Mutating a minibinder against a carboxymuconolactone decarboxylase family protein

The target is a carboxymuconolactone decarboxylase family protein from Actinomycetes.

Target sequence: MTRMSIGEINRTAYANVARMDTYCREALGAELYDLIKLRASIVNGCGFCVDMHSTDLAAMGMPWRKIIAVSAWQHAGALFDDRERSVFALTDAVTRIGPDSVTDEIWDAVAAHFDAEAIGDLLVAISTINVWNRLAISTETVPVVDGSGDAGESGDSGGAPATPAP

Starting binder: NSSSGYDPDEVERVLEMMLEYLDRQVRMEPKNRERIRRVIERAIEMVREGASGEDIFRVLEQVKDLLSYKLRQAYYEIWYLLQ

Predicted starting complex, target first:
């Protein structure tokens, strides 16, 4: 049961988050940004977001085994390279933010693969998906299941699920 | 065209991003996908013709109820840009 539609009720605020999302996609590229979104969504427990971002990665051609392994990236071996692992470590640290969460080790690992502007974009991207996760979880937005995906309806945070196909 | 009150290059860029999202909707019914595609393509034409933001958004509203979450996210971004 979805509590409310932020996109309909708080349209201007929602649109500004959407603009940040577009910036992040353009700055980091769709694949890296969707990996960040998936990882943060797993950490926050946003089922709606996990469904969306894993589906998007699969639609881009990422193998299912790599997508699933994001949940256990630290022990997934060569399914991820060092650049991807550095991004996941930063994603986890920023998502579980605290005064000591982004350690020098995490920062140095990211800095080995990204310049200062790109690191800033990573921080903004992780923050942006955390906004989306908070909105979806707080409004009890859930994945559309059982043939409802064939209607192409995935409402904003307030949408009702599509009618299941027989 | 700044005379229309919006940045036509920015609006067109988000509309084209919306087409990319549409192509990635693996579970969308083909007839819904085609209808949404035609509406987005018409909106792009209207931007290039210098149409008002109000007229462009009215065209996009025709398919609002067919839009998946990702497509509707772009829809609200376009709404903002056309203000």
């Amino acid at each position: 049961m979805t509590r409310m539609s932020i996109g309909e009720i708080n349209r201007t605020a929602y649109a500004n988050v959407a603009r940040m999302d577009t910036y992040c996609r353009e700055a980091l590229g769709a694949e890296l940004y969707d990996l960040i979104k998936l990882r943060a969504s797993i950490v926050n427990g946003c089922g709606f977001c996990v469904d969306m971002h894993s589906t998007d990665l699969a639609a881009m051609g990422m193998p299912w085994r790599k997508i699933i392994a994001v949940s256990a990236w630290q022990h997934a071996g060569a399914l991820f390279d060092d650049r991807e692992r550095s991004v996941f470590a930063l994603t986890d640290a920023v998502t579980r933010i605290g005064p000591d969460s982004v350690t020098d080790e995490i920062w140095d690992a990211v800095a080995a693969h990204f310049d200062a502007e790109a690191i800033g974009d990573l921080l903004v991207a992780i923050s942006t998906i955390n906004v989306w996760n908070r909105l979806a979880i707080s409004t009890e937005t859930v994945p559309v299941v059982d043939g409802s995906g064939d209607a192409g309806e995935s409402g904003d945070s307030g949408g009702a699920p599509a009618t299941p196909a027989p | 065209n700044s005379s229309s009150g919006y940045d036509p290059d920015e609006v067109e860029r988000v509309l084209e991003m919306m087409l990319e999202y549409l192509d990635r909707q693996v579970r969308m019914e083909p007839k819904n996908r085609e209808r949404i595609r035609r509406v987005i393509e018409r909106a792009i034409e209207m931007v290039r013709e210098g149409a008002s933001g109000e007229d462009i958004f009215r065209v996009l509203e025709q398919v609002k109820d067919l839009l998946s979450y990702k497509l509707r996210q772009a829809y609200y971004e376009i709404w903002y840009l056309l203000q």

Every structure and binding outcome here is a computed prediction, with no experimental measurement behind it.

Problem: How should R27L+M28E+Y76N+W79Q rank against the starting binder?

Solution: Far below it in predicted binding. The binder's Y76 lay against target G7, E8, R11 and Y14, and its W79 against R11 and T12. Smaller amides plausibly cover this patch poorly, but the variant has no reliable pose to check.

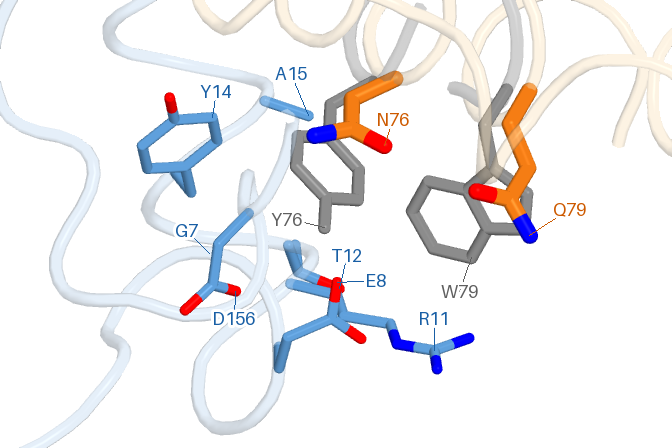
Y76N and W79Q near target E8, R11, T12 and Y14, with old side chains gray, new ones orange and target residues blue. Each close-up shows one of several predicted models, with close polar atoms joined by dashes; the description keeps to bonds found in a majority of the models.

Problem: Is R27K+Y76T an upgrade?

Solution: No, more of a predicted sidegrade, so the baseline stays. T76 loses the hydrogen bond to target E8 but packs against R11, Y14 and A15. As the binder shifts, its R72 replaces K64 as the salt bridge partner of E8, which may compensate.

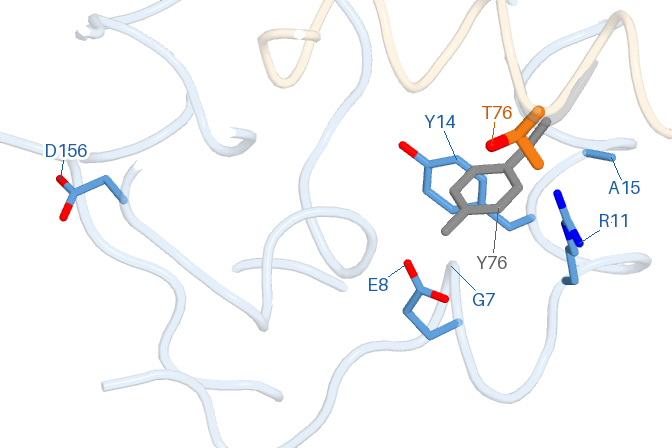
Y76T near target R11, Y14 and A15.

Problem: Does E10G+E77Y damage binding?

Solution: It does; predicted binding suffers badly, and no dependable pose emerges. Glycine cannot keep the salt bridge to target R19 and may loosen the binder's first helix. Tyrosine may be too bulky where E77 met target A18, R19 and T22.

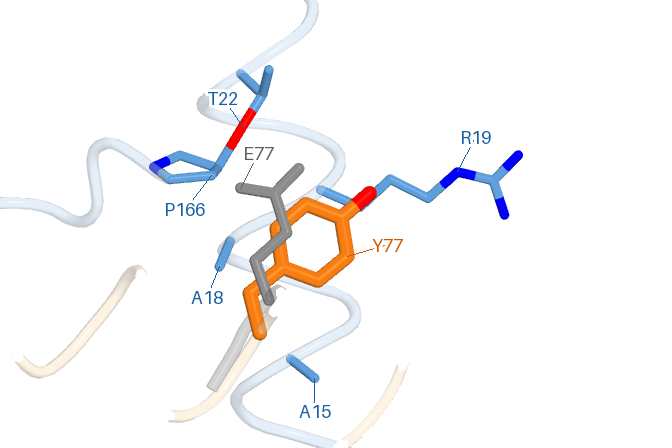
E77Y near target A18, R19 and T22.

Problem: Where does R13K+Y69E+Q73R+E77L rank?

Solution: Above the baseline in predicted binding, and it becomes the new baseline. In helix 4, R73 gives up a hydrogen bond to target D21 and lies along Y14, M52 and W132, a plausible fit for arginine's long, flat side chain. L77 drops the bond to target T22 but offers A18 and R19 a nonpolar surface. K13 keeps the salt bridge to target E26, and E69 keeps the contacts with Y14, F48 and M52. No single mutation can claim the gain.

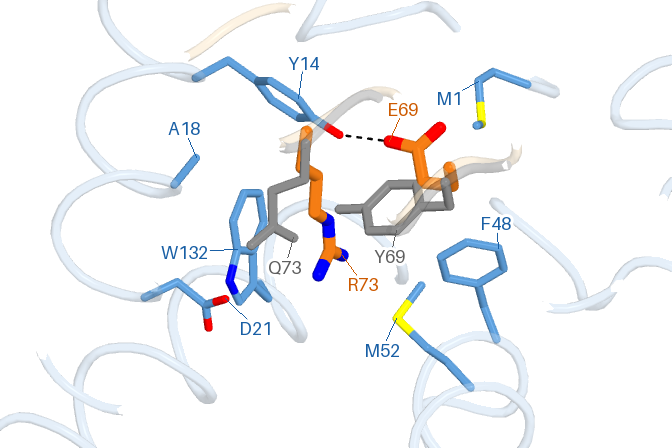
Y69E and Q73R near target Y14, F48, M52 and W132.

Problem: Is M17L+D65P+A74M an upgrade?

Solution: Yes, a predicted upgrade, and all three are carried forward. L17 still rests on target T22 and R25, while M74 reaches T22, which alanine did not. P65 only grazes the target. Fuller nonpolar cover around T22 is a likely contributor.

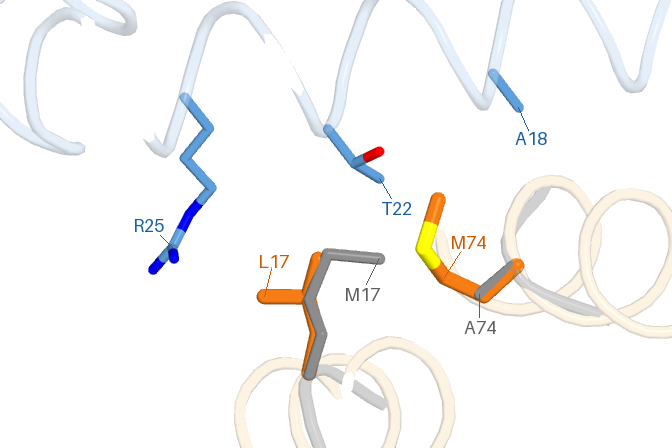
M17L and A74M near target A18, T22 and R25.

Problem: Does E29K+P65D+R73Q+L77E damage binding?

Solution: It does; predicted binding falls sharply. K29 gains a salt bridge to target D150, and E77 recovers its hydrogen bond to T22. However, Q73 misses target M52, L17 and M74 both leave T22, and K70 loses its bridge to D56. The new polar contacts apparently cannot offset those losses.

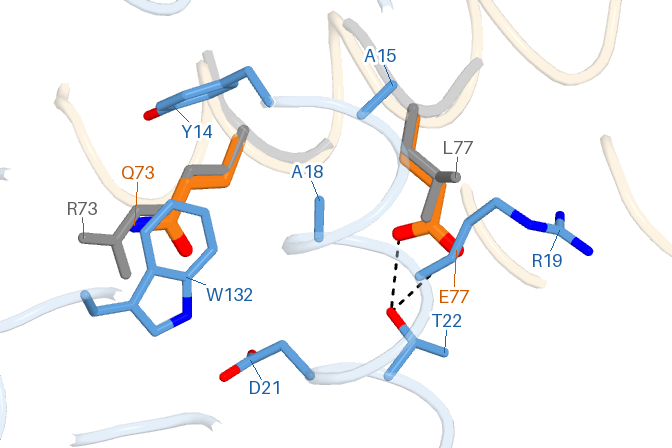
R73Q and L77E near target Y14, A18, T22 and W132.

Problem: Where does Y21W+Y76Q rank?

Solution: Below the baseline in predicted binding. W21 leans on target R25 as tyrosine did. Q76 hydrogen-bonds to target E8, R11 and the G7 backbone, but of the tyrosine's packing it retains only Y14. Exposed hydrogen bonds compete with water and may be a poor trade, though W21 could also be responsible.

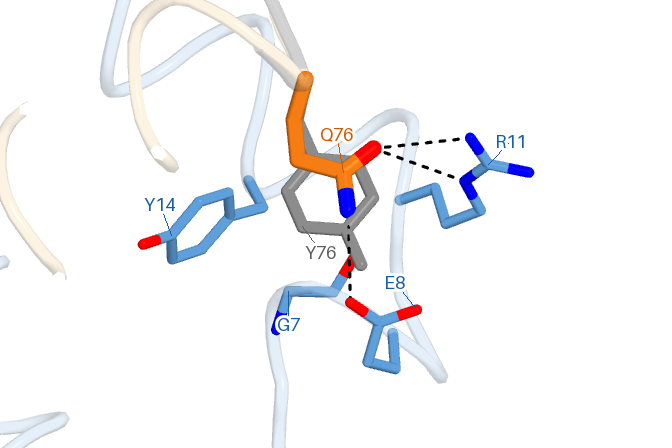
Y76Q near target G7, E8, R11 and Y14.

Problem: Is N32D+L67M+K70R+L77E an upgrade?

Solution: No, a predicted downgrade. R70 bridges target D21 as well as D56, but sits near the like-charged K37. E77 again bonds to target T22, and again L17 and M74 lose that residue, suggesting that glutamate here displaces useful packing. D32 and M67 make no lasting contact.

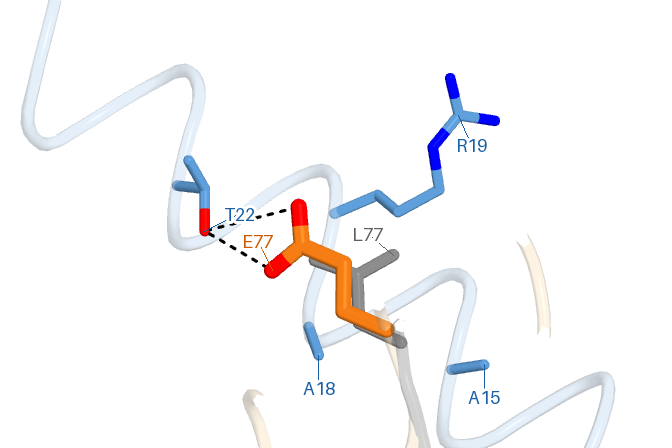
L77E near target A18, R19 and T22.

Problem: Does K64D+S68L+Y76Q+Y80Q damage binding?

Solution: It does; predicted binding suffers heavily, with no trustworthy pose. D64 puts an acid where lysine paired with target E8. The glutamines replace rings that covered the target's helix from G7 to N16. Both repulsion and lost packing are plausible causes.

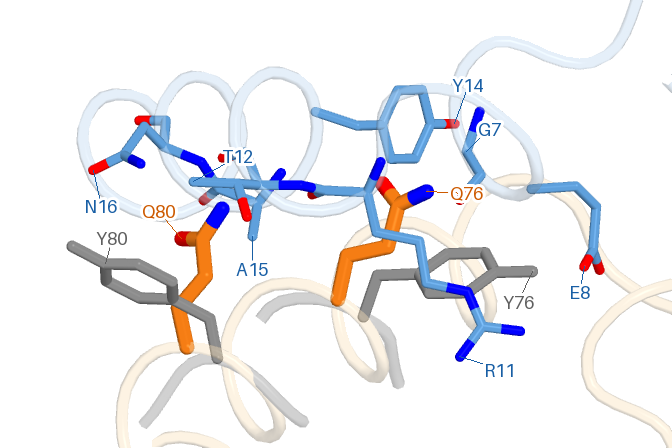
Y76Q and Y80Q laid onto the earlier design's pose, near target E8, R11, T12, A15 and N16.

Problem: Where does E10S+E20A+S68A rank?

Solution: Far below the baseline in predicted binding. Helix 1 loses its salt bridges to target R19 and R25, and in the shifted pose L17 leaves R25 and M74 leaves T22. A68 picks up target P166. The glutamates probably help hold this helix against the arginines.

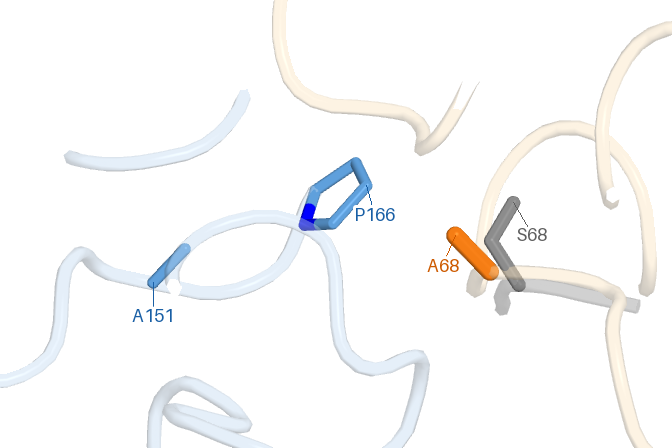
S68A near target A151 and P166.

Problem: Is N32R+L67Q+E69I+R73M an upgrade?

Solution: No, a predicted downgrade. R32 and Q67 both reach target D150, but I69, despite packing on F48 and M52, cannot hydrogen-bond to Y14. M73 trades target M52 for A18, while K64 loses E8 and L17 loses T22. Extra hydrophobicity here does not seem to be enough.

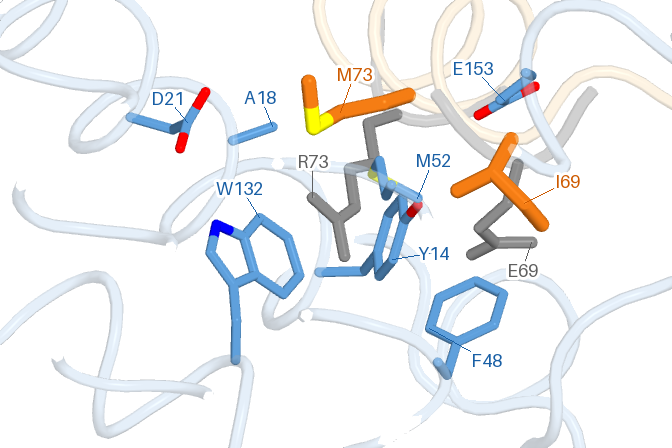
R73M and E69I near target Y14, F48, M52 and W132.

Problem: Does R27E+L77I damage binding?

Solution: It does; predicted binding drops steeply. I77 touches target A18 and R19 just as leucine did, and the loop residue at 27 only brushes the target before and after. The contacts leave this result largely unexplained, although the binder shifts and its Y80 moves from target N16 to R19.

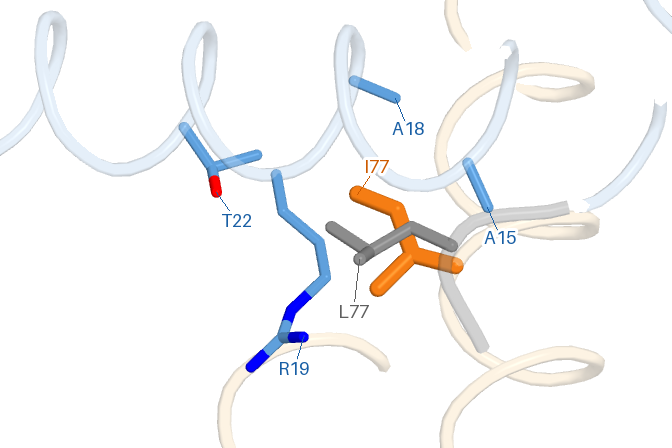
L77I near target A18, R19 and T22.

Problem: Where does E20Y+R24M+M74Q+L77I rank?

Solution: Below the baseline in predicted binding. M24 removes a positive charge beside target R25, but Y20 gives up the salt bridge to it. Q74 hardly reaches target T22, and L17 loses it. I77 again keeps leucine's partners, so the losses at R25 and T22 are the more visible suspects.

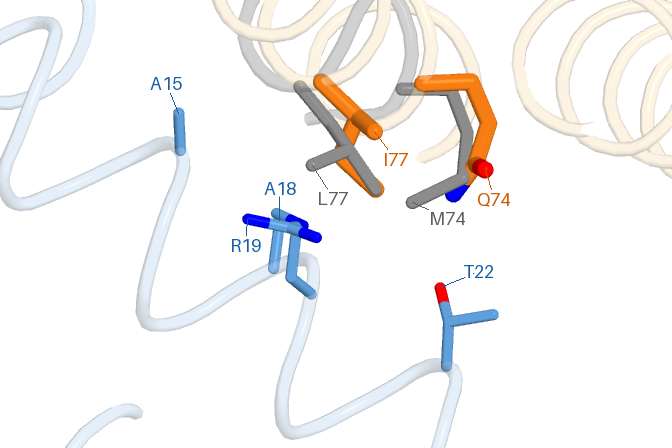
L77I and M74Q near target A18, R19 and T22.

Problem: Is N32K+E69D+R73S+Y76H an upgrade?

Solution: No, a large predicted downgrade. D69 no longer hydrogen-bonds to target Y14, S73 loses M52 and W132, and H76 loses R11. K32 finds no partner. The shorter helix 4 side chains probably leave this surface underfilled.

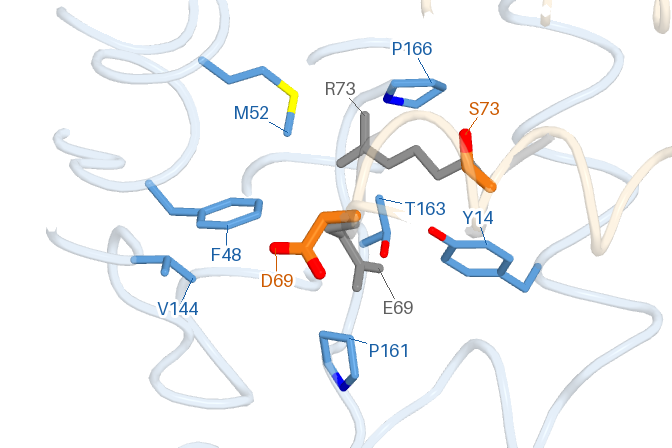
E69D and R73S near target Y14, F48 and M52.

Problem: Does E29K+L67M damage binding?

Solution: It doesn't; predicted binding improves, and this becomes the baseline. E29 had no steady partner, whereas K29 forms a salt bridge with D150 in a target loop. M67 stays clear of the target, making the charge reversal the likelier cause. Each mutation appeared earlier in a losing variant, so a group's outcome can be a poor guide to its members.

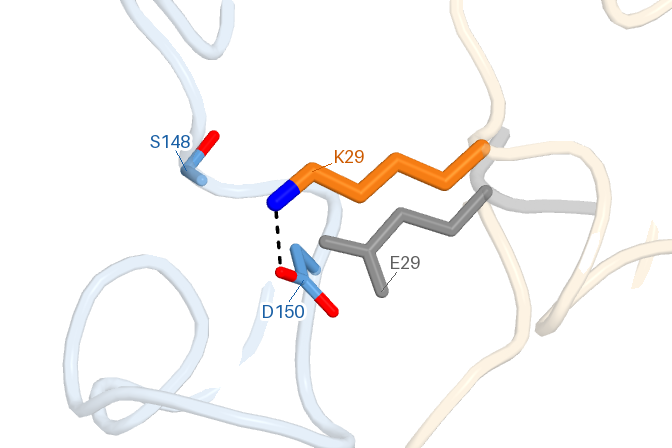
E29K near target S148 and D150.

Problem: Where does Y21Q+P65I+M67Q+R72P rank?

Solution: Far below the baseline in predicted binding. Q21 abandons target R25, L17 loses T22 and R25, and R27 loses a hydrogen bond to T55. P72 touches target P164, but proline may distort helix 4, which carries much of the interface.

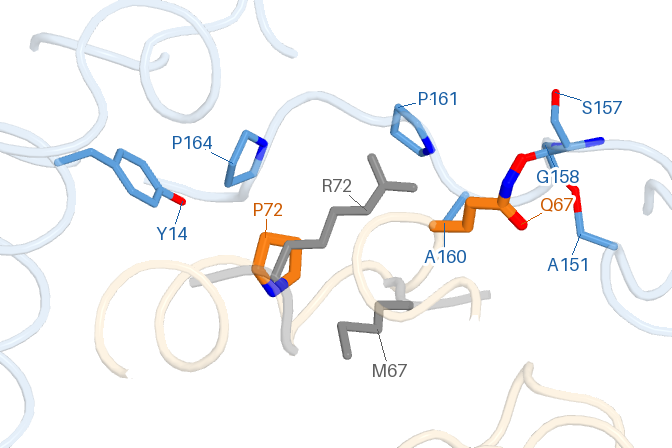
M67Q and R72P near target A160, P161 and P164, with the old binder laid onto the new pose.

Problem: Is L66S+R73Y+W79D+Y80S an upgrade?

Solution: No, a large predicted downgrade, without a credible pose. Small polar residues replace the rings that met target R11, T12, A15 and N16, while a rigid tyrosine replaces the flexible arginine beside W132. Either change could upset helix 4's fit.

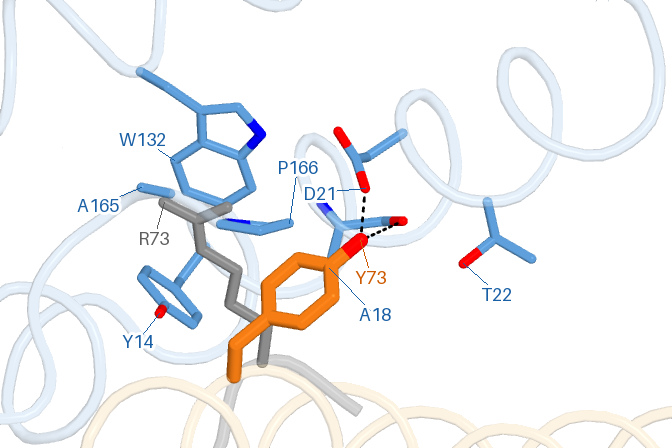
R73Y near target Y14, A18 and W132.

The best design combines R13K+Y69E+Q73R+E77L, M17L+D65P+A74M and E29K+L67M. It has a confidently modelled interface and is predicted to bind far better than the starting binder.

Final binder: NSSSGYDPDEVEKVLELMLEYLDRQVRMKPKNRERIRRVIERAIEMVREGASGEDIFRVLEQVKPLMSEKLRRMYYLIWYLLQ

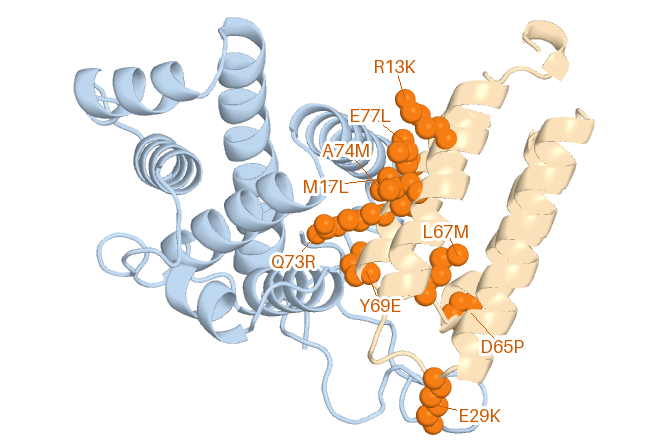
The final complex, with the target pale blue, the binder pale orange and side chains that differ from the start as orange spheres.

Because the mutations came in groups, the lessons for individual positions are inferences. The predictions favor packing along binder helix 4: a long arginine at 73 against target Y14, M52 and W132, leucine at 77 on A18 and R19, and aromatics at 79 and 80 over R11, T12, A15 and N16. Position 76 suits tyrosine, though threonine appears tolerable. Position 69 seems to want a hydrogen bond to target Y14, and nonpolar L17 and M74 should cover target T22.

Around this core, the predictions favor complementary charges: binder E10 and E20 facing target R19 and R25, and binder K13, R27, K29, K64 and K70 facing target E26, D51, D150, E8 and D56, respectively. They disfavor removing the helix 1 glutamates, putting proline at 72, stripping several helix 4 aromatics, and trading packing for polar contacts at 76 or 77.